Q: How does a nanobody hold a site where greasy side chains lie among charged ones, and where strand backbone offers hydrogen bonds of its own? That is the problem posed by excinuclease ABC subunit C from Bacteroidota, or possibly just one domain of it.

The target sequence is: MEIGVYILYCRNERFYVGSTNDLERRIFSHQNGYVKATKNILPIKLVAFIPCSDLKSARQFEYKIKKMKSRKYTEQLVLEYAV

The starting nanobody is: QVQLVESGGGLVQAGDSLRLSCAASGRLFSIFSYGWFRQALGKEREFVAVIIGLGGSTYYTDSVKGRFTISRDNAKNTVYLQMNSLKPEDTAVYYCARANWFEGSSPLEESEVDYWGQGTQVTVSS

Predicted structure:
Amino acid sequence: MEIGVYILYCRNERFYVGSTNDLERRIFSHQNGYVKATKNILPIKLVAFIPCSDLKSARQFEYKIKKMKSRKYTEQLVLEYAV
Amino acid sequence: QVQLVESGGGLVQAGDSLRLSCAASGRLFSIFSYGWFRQALGKEREFVAVIIGLGGSTYYTDSVKGRFTISRDNAKNTVYLQMNSLKPEDTAVYYCARANWFEGSSPLEESEVDYWGQGTQVTVSS
Repeated sequence: MEIGVYILYCRNERFYVGSTNDLERRIFSHQNGYVKATKNILPIKLVAFIPCSDLKSARQFEYKIKKMKSRKYTEQLVLEYAV
Repeated sequence: QVQLVESGGGLVQAGDSLRLSCAASGRLFSIFSYGWFRQALGKEREFVAVIIGLGGSTYYTDSVKGRFTISRDNAKNTVYLQMNSLKPEDTAVYYCARANWFEGSSPLEESEVDYWGQGTQVTVSS
């Protein structure tokens, strides 16, 4: 199981930032339209993954990224943690 | 970054079988989709087969259905193309490709590929 922060690039050309304790299950949910936030902006691409030690750390980092409100910062993370 | 390394190409006779391998580097192999394209001399590169990540569905171009089988081994980060009943028309450079999405209705298009292998030559003599 992969725990961490993931970044999606969506059809609307925006990034979606999320955290998970099971990356495969979470990506499967996005791809199948089960996630309200992204179901109307499919297809999505997994562009970055930032491994974390546990879900609490992942949620804290997700919050930090979202609070930055900076596409440039998110793009820098994508370059550093590209999948 | 991801690297895709094909192997298993060669010269064979019509009717023979050949198995291509594509070793993928990097993490998260099971999430991505992988496919094979081929390019014959003087022709555009064309879709051959794809195996979809996380669902495992497979799709084939019509000319290879029933003869070619795409598969993957998640433990070895490797994609295979088993090619049976080979014909001279199958002669081409075969490319491994990775795609970063799932869509269950159409062939994989080149615009959807984010990483390509270097290619391996398959030559089928009559």

A: Every structure and every effect on binding here is computed, not measured. Numbering runs sequentially along each chain, not by an antibody scheme. Each mutant is made from, and compared with, the best design so far, called the working design. Mutations always refer to the binder.

Q: What does L28→T do, in CDR1?

A: This mutant is expected to be a weaker binder. Leucine nestles among the target's E2, L23, F49 and V83, whereas threonine only grazes E2, L23, L46 and V83. Binder I31 picks up target I27, but a short, polar side chain probably leaves this largely oily patch underfilled.

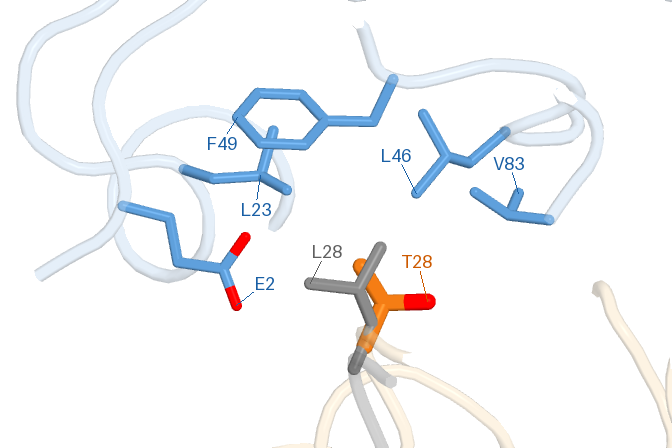
L28→T near target E2, L23, L46, F49 and V83, with the old side chain gray, the new one orange and target residues blue. Here and below, any dashes link polar atoms that lie close in one sampled model; some don't hold up in repeat predictions, and the text doesn't count them.

Q: And I31→M, in the same loop?

A: A weaker binder is expected. Isoleucine rests against target L23, E24 and L46, and methionine trades L46 for I27. Both are hydrophobic, so the compact, branched shape may matter.

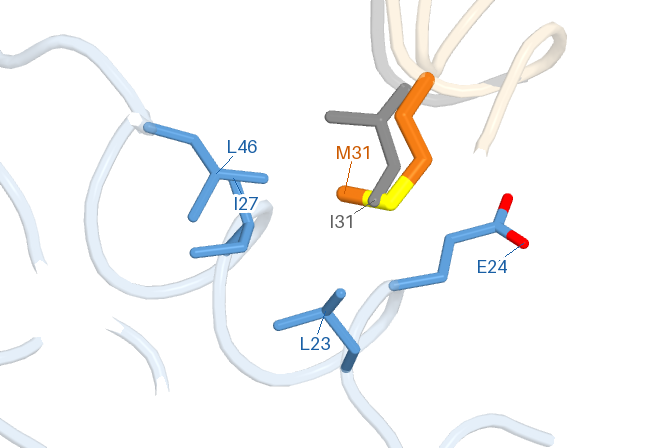
I31→M with target L23, E24, I27 and L46.

Q: What about L28→I + N100→Y?

A: The pair is expected to give a far weaker binder, and no reliable complex emerges. Besides L28's hydrophobic contacts, this puts at risk CDR3's N100, which lies against target K45 and L46 and hydrogen-bonds to the L46 backbone. The two effects cannot be separated here.

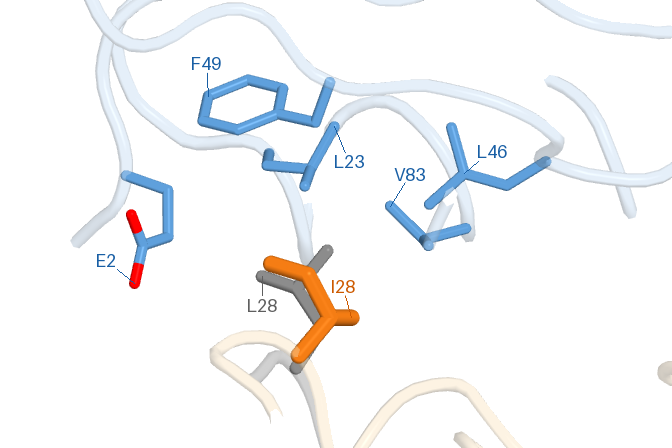
L28→I with target E2, L23, L46, F49 and V83.

Q: How does R27→V fare, in CDR1?

A: It is expected to be a much weaker binder, with no dependable placement on the target. Arginine forms a salt bridge with target E2. Valine has neither its charge nor its reach, and either could matter.

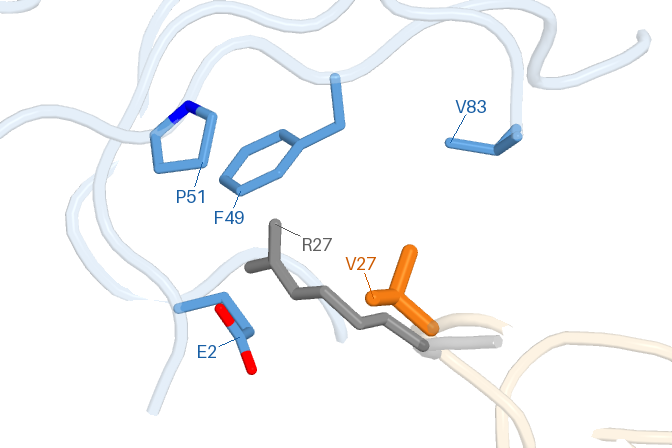
R27→V with target E2, F49, P51 and V83.

Q: What if CDR1 takes F32→Y?

A: Expect a far weaker binder, whose docking is uncertain. Phenylalanine leans on target V83. Tyrosine adds only a hydroxyl, which may lack room or a hydrogen-bond partner there.

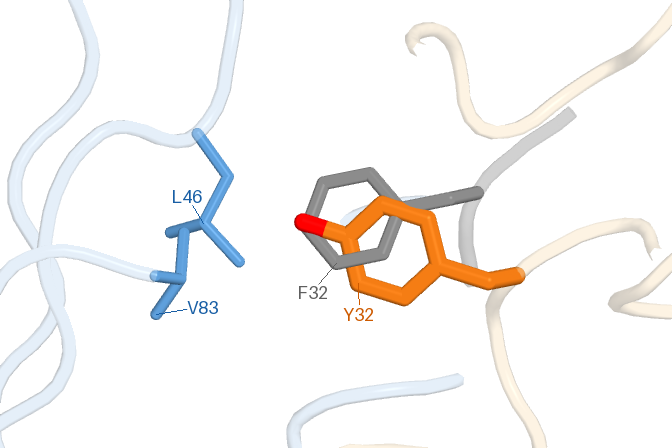
F32→Y with target L46 and V83.

Q: And F32→I?

A: This too is expected to be a much weaker binder, with no trustworthy arrangement. Isoleucine is greasy, but shorter and branched. Together, the two mutants suggest that the spot beside target V83 suits a flat, wholly nonpolar ring.

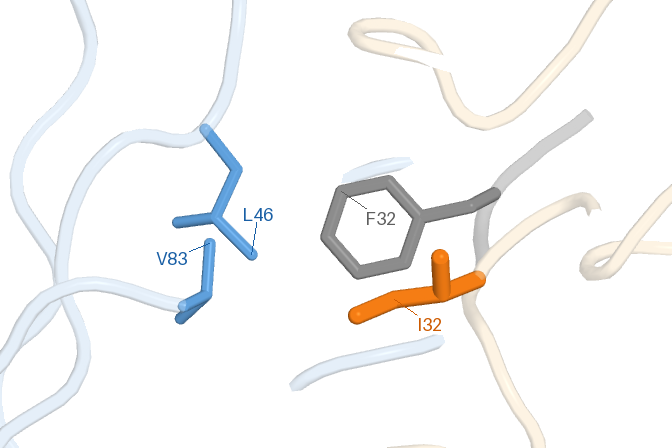
F32→I with target L46 and V83.

Q: What comes of Y34→M + W101→L, in CDR1 and CDR3?

A: The mutant is expected to be a stronger binder, and both mutations enter the working design. Tryptophan only brushes target Q31 and I44. Leucine settles among I27, Q31, I44, K45 and L46, and its backbone hydrogen-bonds to Q31. Binder F32 also gains target L46, while position 34 has no lasting target contact either way. Leucine plausibly fits where the larger ring cannot, though this pair alone cannot assign credit.

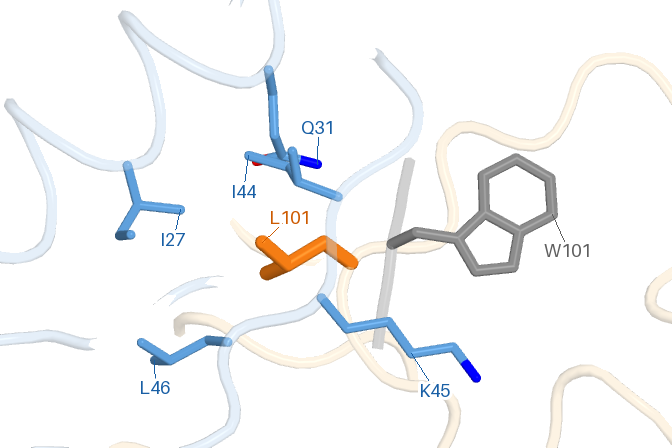
W101→L with target I27, Q31, I44, K45 and L46.

Q: What about S30→P, in CDR1?

A: A far weaker binder is expected. Serine hydrogen-bonds to target E24, whereas proline touches target L79 in a different binding arrangement. Losing the hydroxyl and constraining the loop could each contribute.

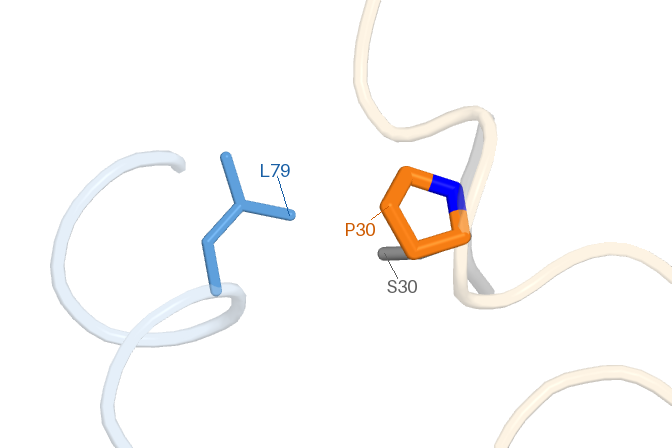
S30→P near target L79, with the old binder superimposed on the new pose.

Q: And I31→S?

A: It is expected to be a much weaker binder, and the models give no convincing complex. Serine offers little to replace isoleucine's nonpolar bulk beside target L23 and E24. With the methionine result, this suggests that both greasiness and shape count.

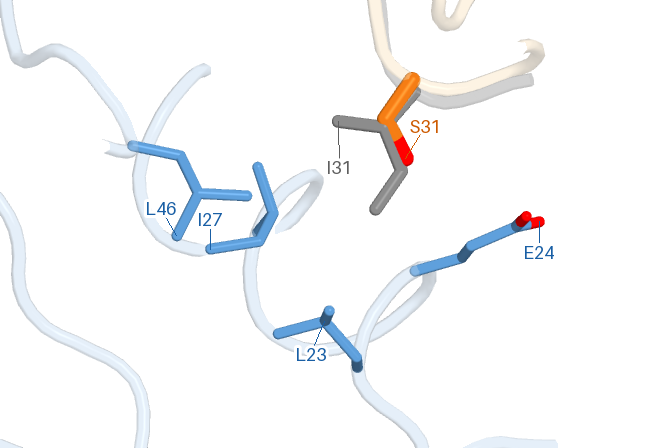
I31→S with target L23, E24, I27 and L46.

Q: What happens with L28→I + L101→W?

A: Together they are expected to make a far weaker binder. Isoleucine keeps target L23 and F49 and adds L46, but gives up E2 and V83. Tryptophan retains only its contact with target Q31, without the backbone hydrogen bond. Binder I31 gains target I27, but it and F32 both lose L46. Either mutation could be responsible.

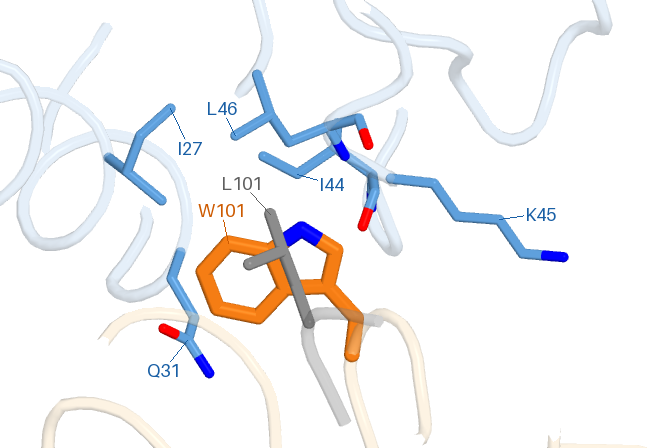
L101→W with target I27, Q31, I44, K45 and L46.

Q: How about Y115→F, in CDR3?

A: This one is expected to be a stronger binder and joins the working design. Tyrosine skims target V83, phenylalanine makes no persistent target contact, and binder I31 loses target L46. The contacts do not explain the gain.

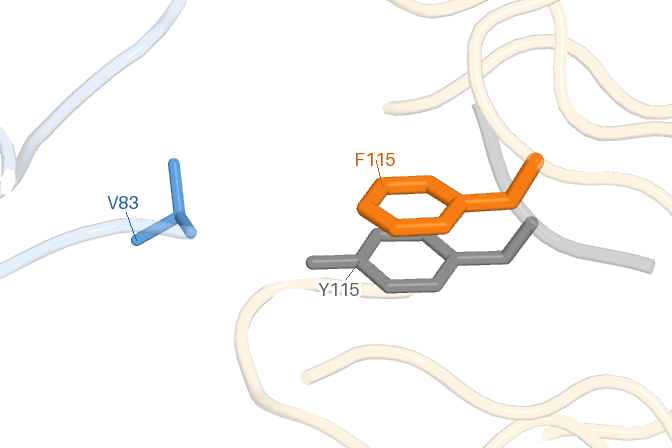
Y115→F with target V83.

Q: And L101→W by itself?

A: The expectation is a much weaker binder. Tryptophan meets target Q31 and P43, giving up leucine's contacts with I27, I44, K45 and L46 and the backbone hydrogen bond to Q31. Binder F32 loses target L46 and binder E103 loses Q31, although binder I31 gains I27 and L46. Since M34 stays in place, this isolates leucine's predicted advantage and supports crediting it for the earlier gain.

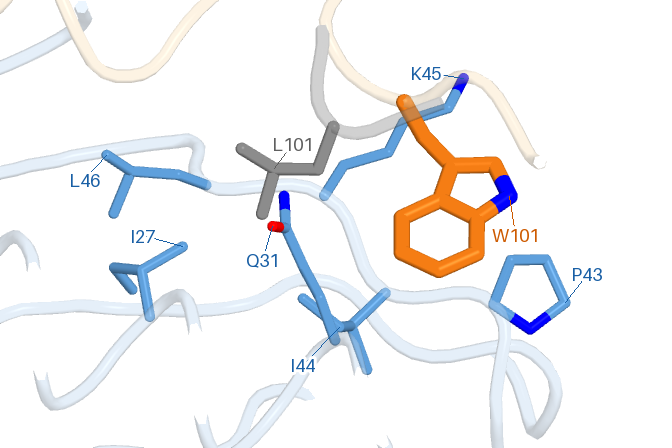
L101→W with target I27, Q31, P43, I44, K45 and L46.

Q: What does R27→N do?

A: It is expected to give a far weaker binder. Asparagine holds no steady contact, and binder L101 loses target L46 while binder I31 gains I27 and L46. Yet arginine here only brushes target F49 and P51, with no salt bridge, so that bond cannot explain both mutants at this position. Its length or charge may help more generally.

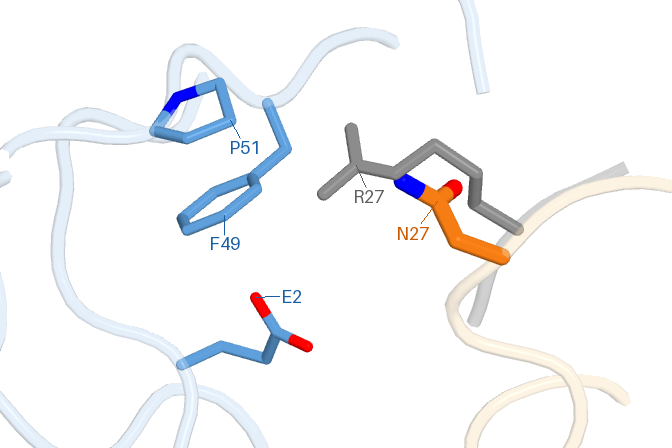
R27→N with target E2, F49 and P51.

Q: What about E103→T, in CDR3?

A: A stronger binder is expected, so T103 is carried into the working design. Glutamate both touches and hydrogen-bonds to target Q31, while threonine keeps only the touch. The contacts do not explain the gain. A small, neutral side chain may simply cost less to draw out of water.

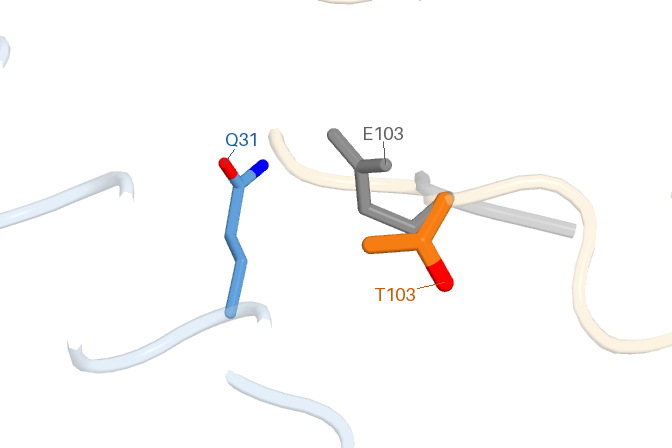
E103→T with target Q31.

Q: And L101→P?

A: This mutant is expected to be a much weaker binder. Proline keeps target I27, L46 and the backbone hydrogen bond to Q31, but no longer nestles against Q31, I44 or K45. Binder L28, F32 and T103 lose target V83, L46 and Q31, respectively. Binder R27 gains the E2 salt bridge and P51, and binder N100 gains L46, without making up the deficit. Proline seems too short and rigid for this spot, just as tryptophan seems too bulky.

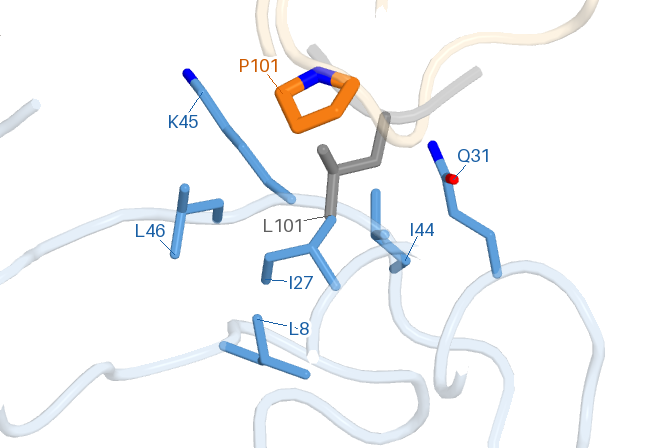
L101→P with target L8, I27, Q31, I44, K45 and L46.

Q: How does N100→D fare?

A: Expect a far weaker binder, with no credible docking. Asparagine lies along target K45 and hydrogen-bonds to the L46 backbone. Aspartate is similar in shape and might seem to suit a lysine, but it is charged, and its side chain cannot donate a hydrogen bond. The neutral amide probably matters.

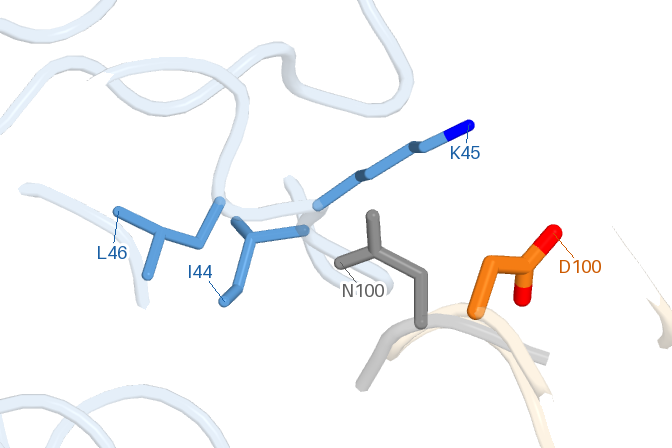
N100→D with target I44, K45 and L46.

Q: And N100→V?

A: Again a much weaker binder is expected, and its placement is unresolved. Valine is neutral, but its side chain cannot hydrogen-bond to the target's L46 backbone at all. That strengthens the case for the amide.

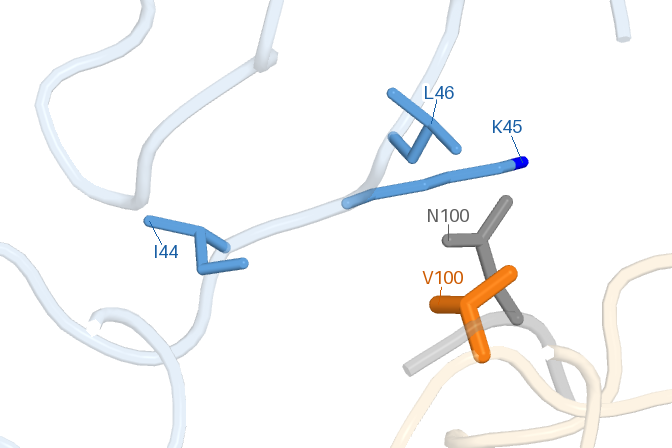
N100→V with target I44, K45 and L46.

Q: What of L54→D, in CDR2?

A: It is expected to be a far weaker binder. Leucine covers E24, I27 and F28 on a target helix, and aspartate keeps only F28. Binder N100 gains target L46, and binder F102 gains a backbone hydrogen bond to Q31. Those are probably outweighed by placing a negative charge on a greasy surface beside a glutamate.

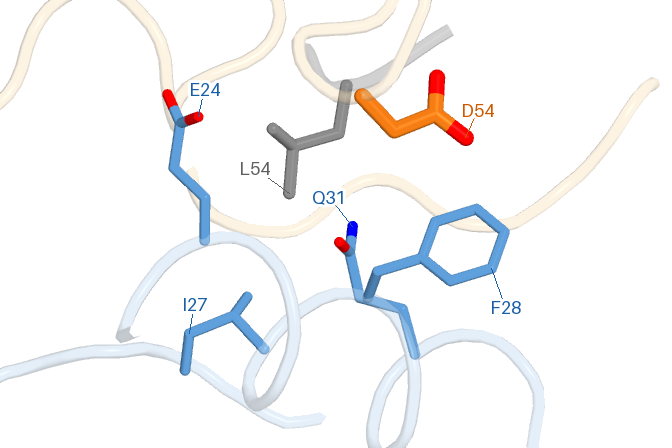
L54→D with target E24, I27, F28 and Q31.

Q: And S111→L, in CDR3?

A: The expected result is a much weaker binder. Serine's backbone hydrogen-bonds to target K45, while leucine has no stable contact, and binder L101 loses its hydrogen bond to target Q31. Binder E112 gains a salt bridge to K45, and binder I31 gains target L46. Since the lost bonds involve the binder's backbone, the larger side chain may shift the loop.

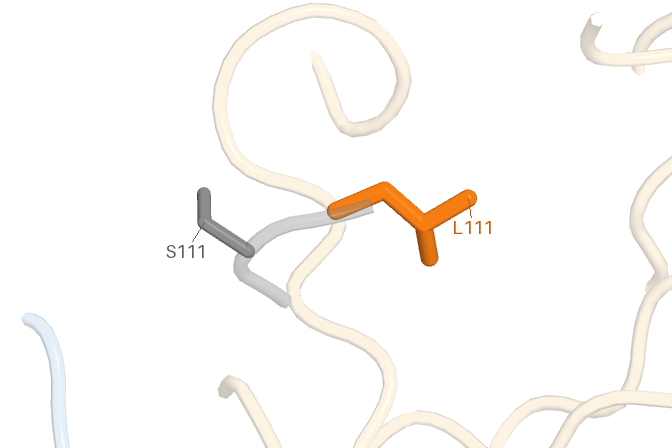
S111→L, with the old binder superimposed on the new pose and no target residue close enough to draw.

Q: Which design comes out best overall?

A: The one carrying Y34→M + W101→L + E103→T + Y115→F. It is expected to be a far stronger binder than the start, and its interface is predicted with confidence.

Its sequence is: QVQLVESGGGLVQAGDSLRLSCAASGRLFSIFSMGWFRQALGKEREFVAVIIGLGGSTYYTDSVKGRFTISRDNAKNTVYLQMNSLKPEDTAVYYCARANLFTGSSPLEESEVDFWGQGTQVTVSS

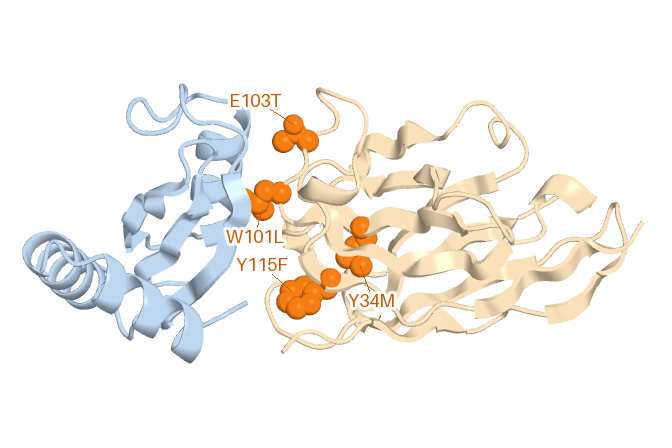
The whole final complex, with the target pale blue, the binder pale orange and the side chains that differ from the start as orange spheres.

Q: So what does this target want from a binder?

A: The predictions favor closely fitted hydrophobic side chains. In CDR1, binder L28 sits by target L23, F49 and V83, binder I31 by L23 and E24, and binder F32 by L46 and V83. Binder L54 covers the helix at target I27 and F28, and binder L101 fills the space among I27, Q31 and I44 to L46.

Around these, they favor specific polar groups: binder S30 for target E24, the amide of binder N100 for the L46 backbone, and a long arginine at 27, which finally hydrogen-bonds to the target's F49 backbone. Binder R98 also bonds to the target's V83 backbone, though it is never varied. Serine at 111, threonine at 103 and phenylalanine at 115 are preferred, the latter two for reasons the contacts leave open.

They disfavor small polar residues at 28 and 31, aspartate at 54 or 100, proline at 30 or 101, tryptophan at 101 and leucine at 111. Even similar-looking swaps at 31 and 32 are predicted to weaken binding, so shape appears to matter as much as greasiness.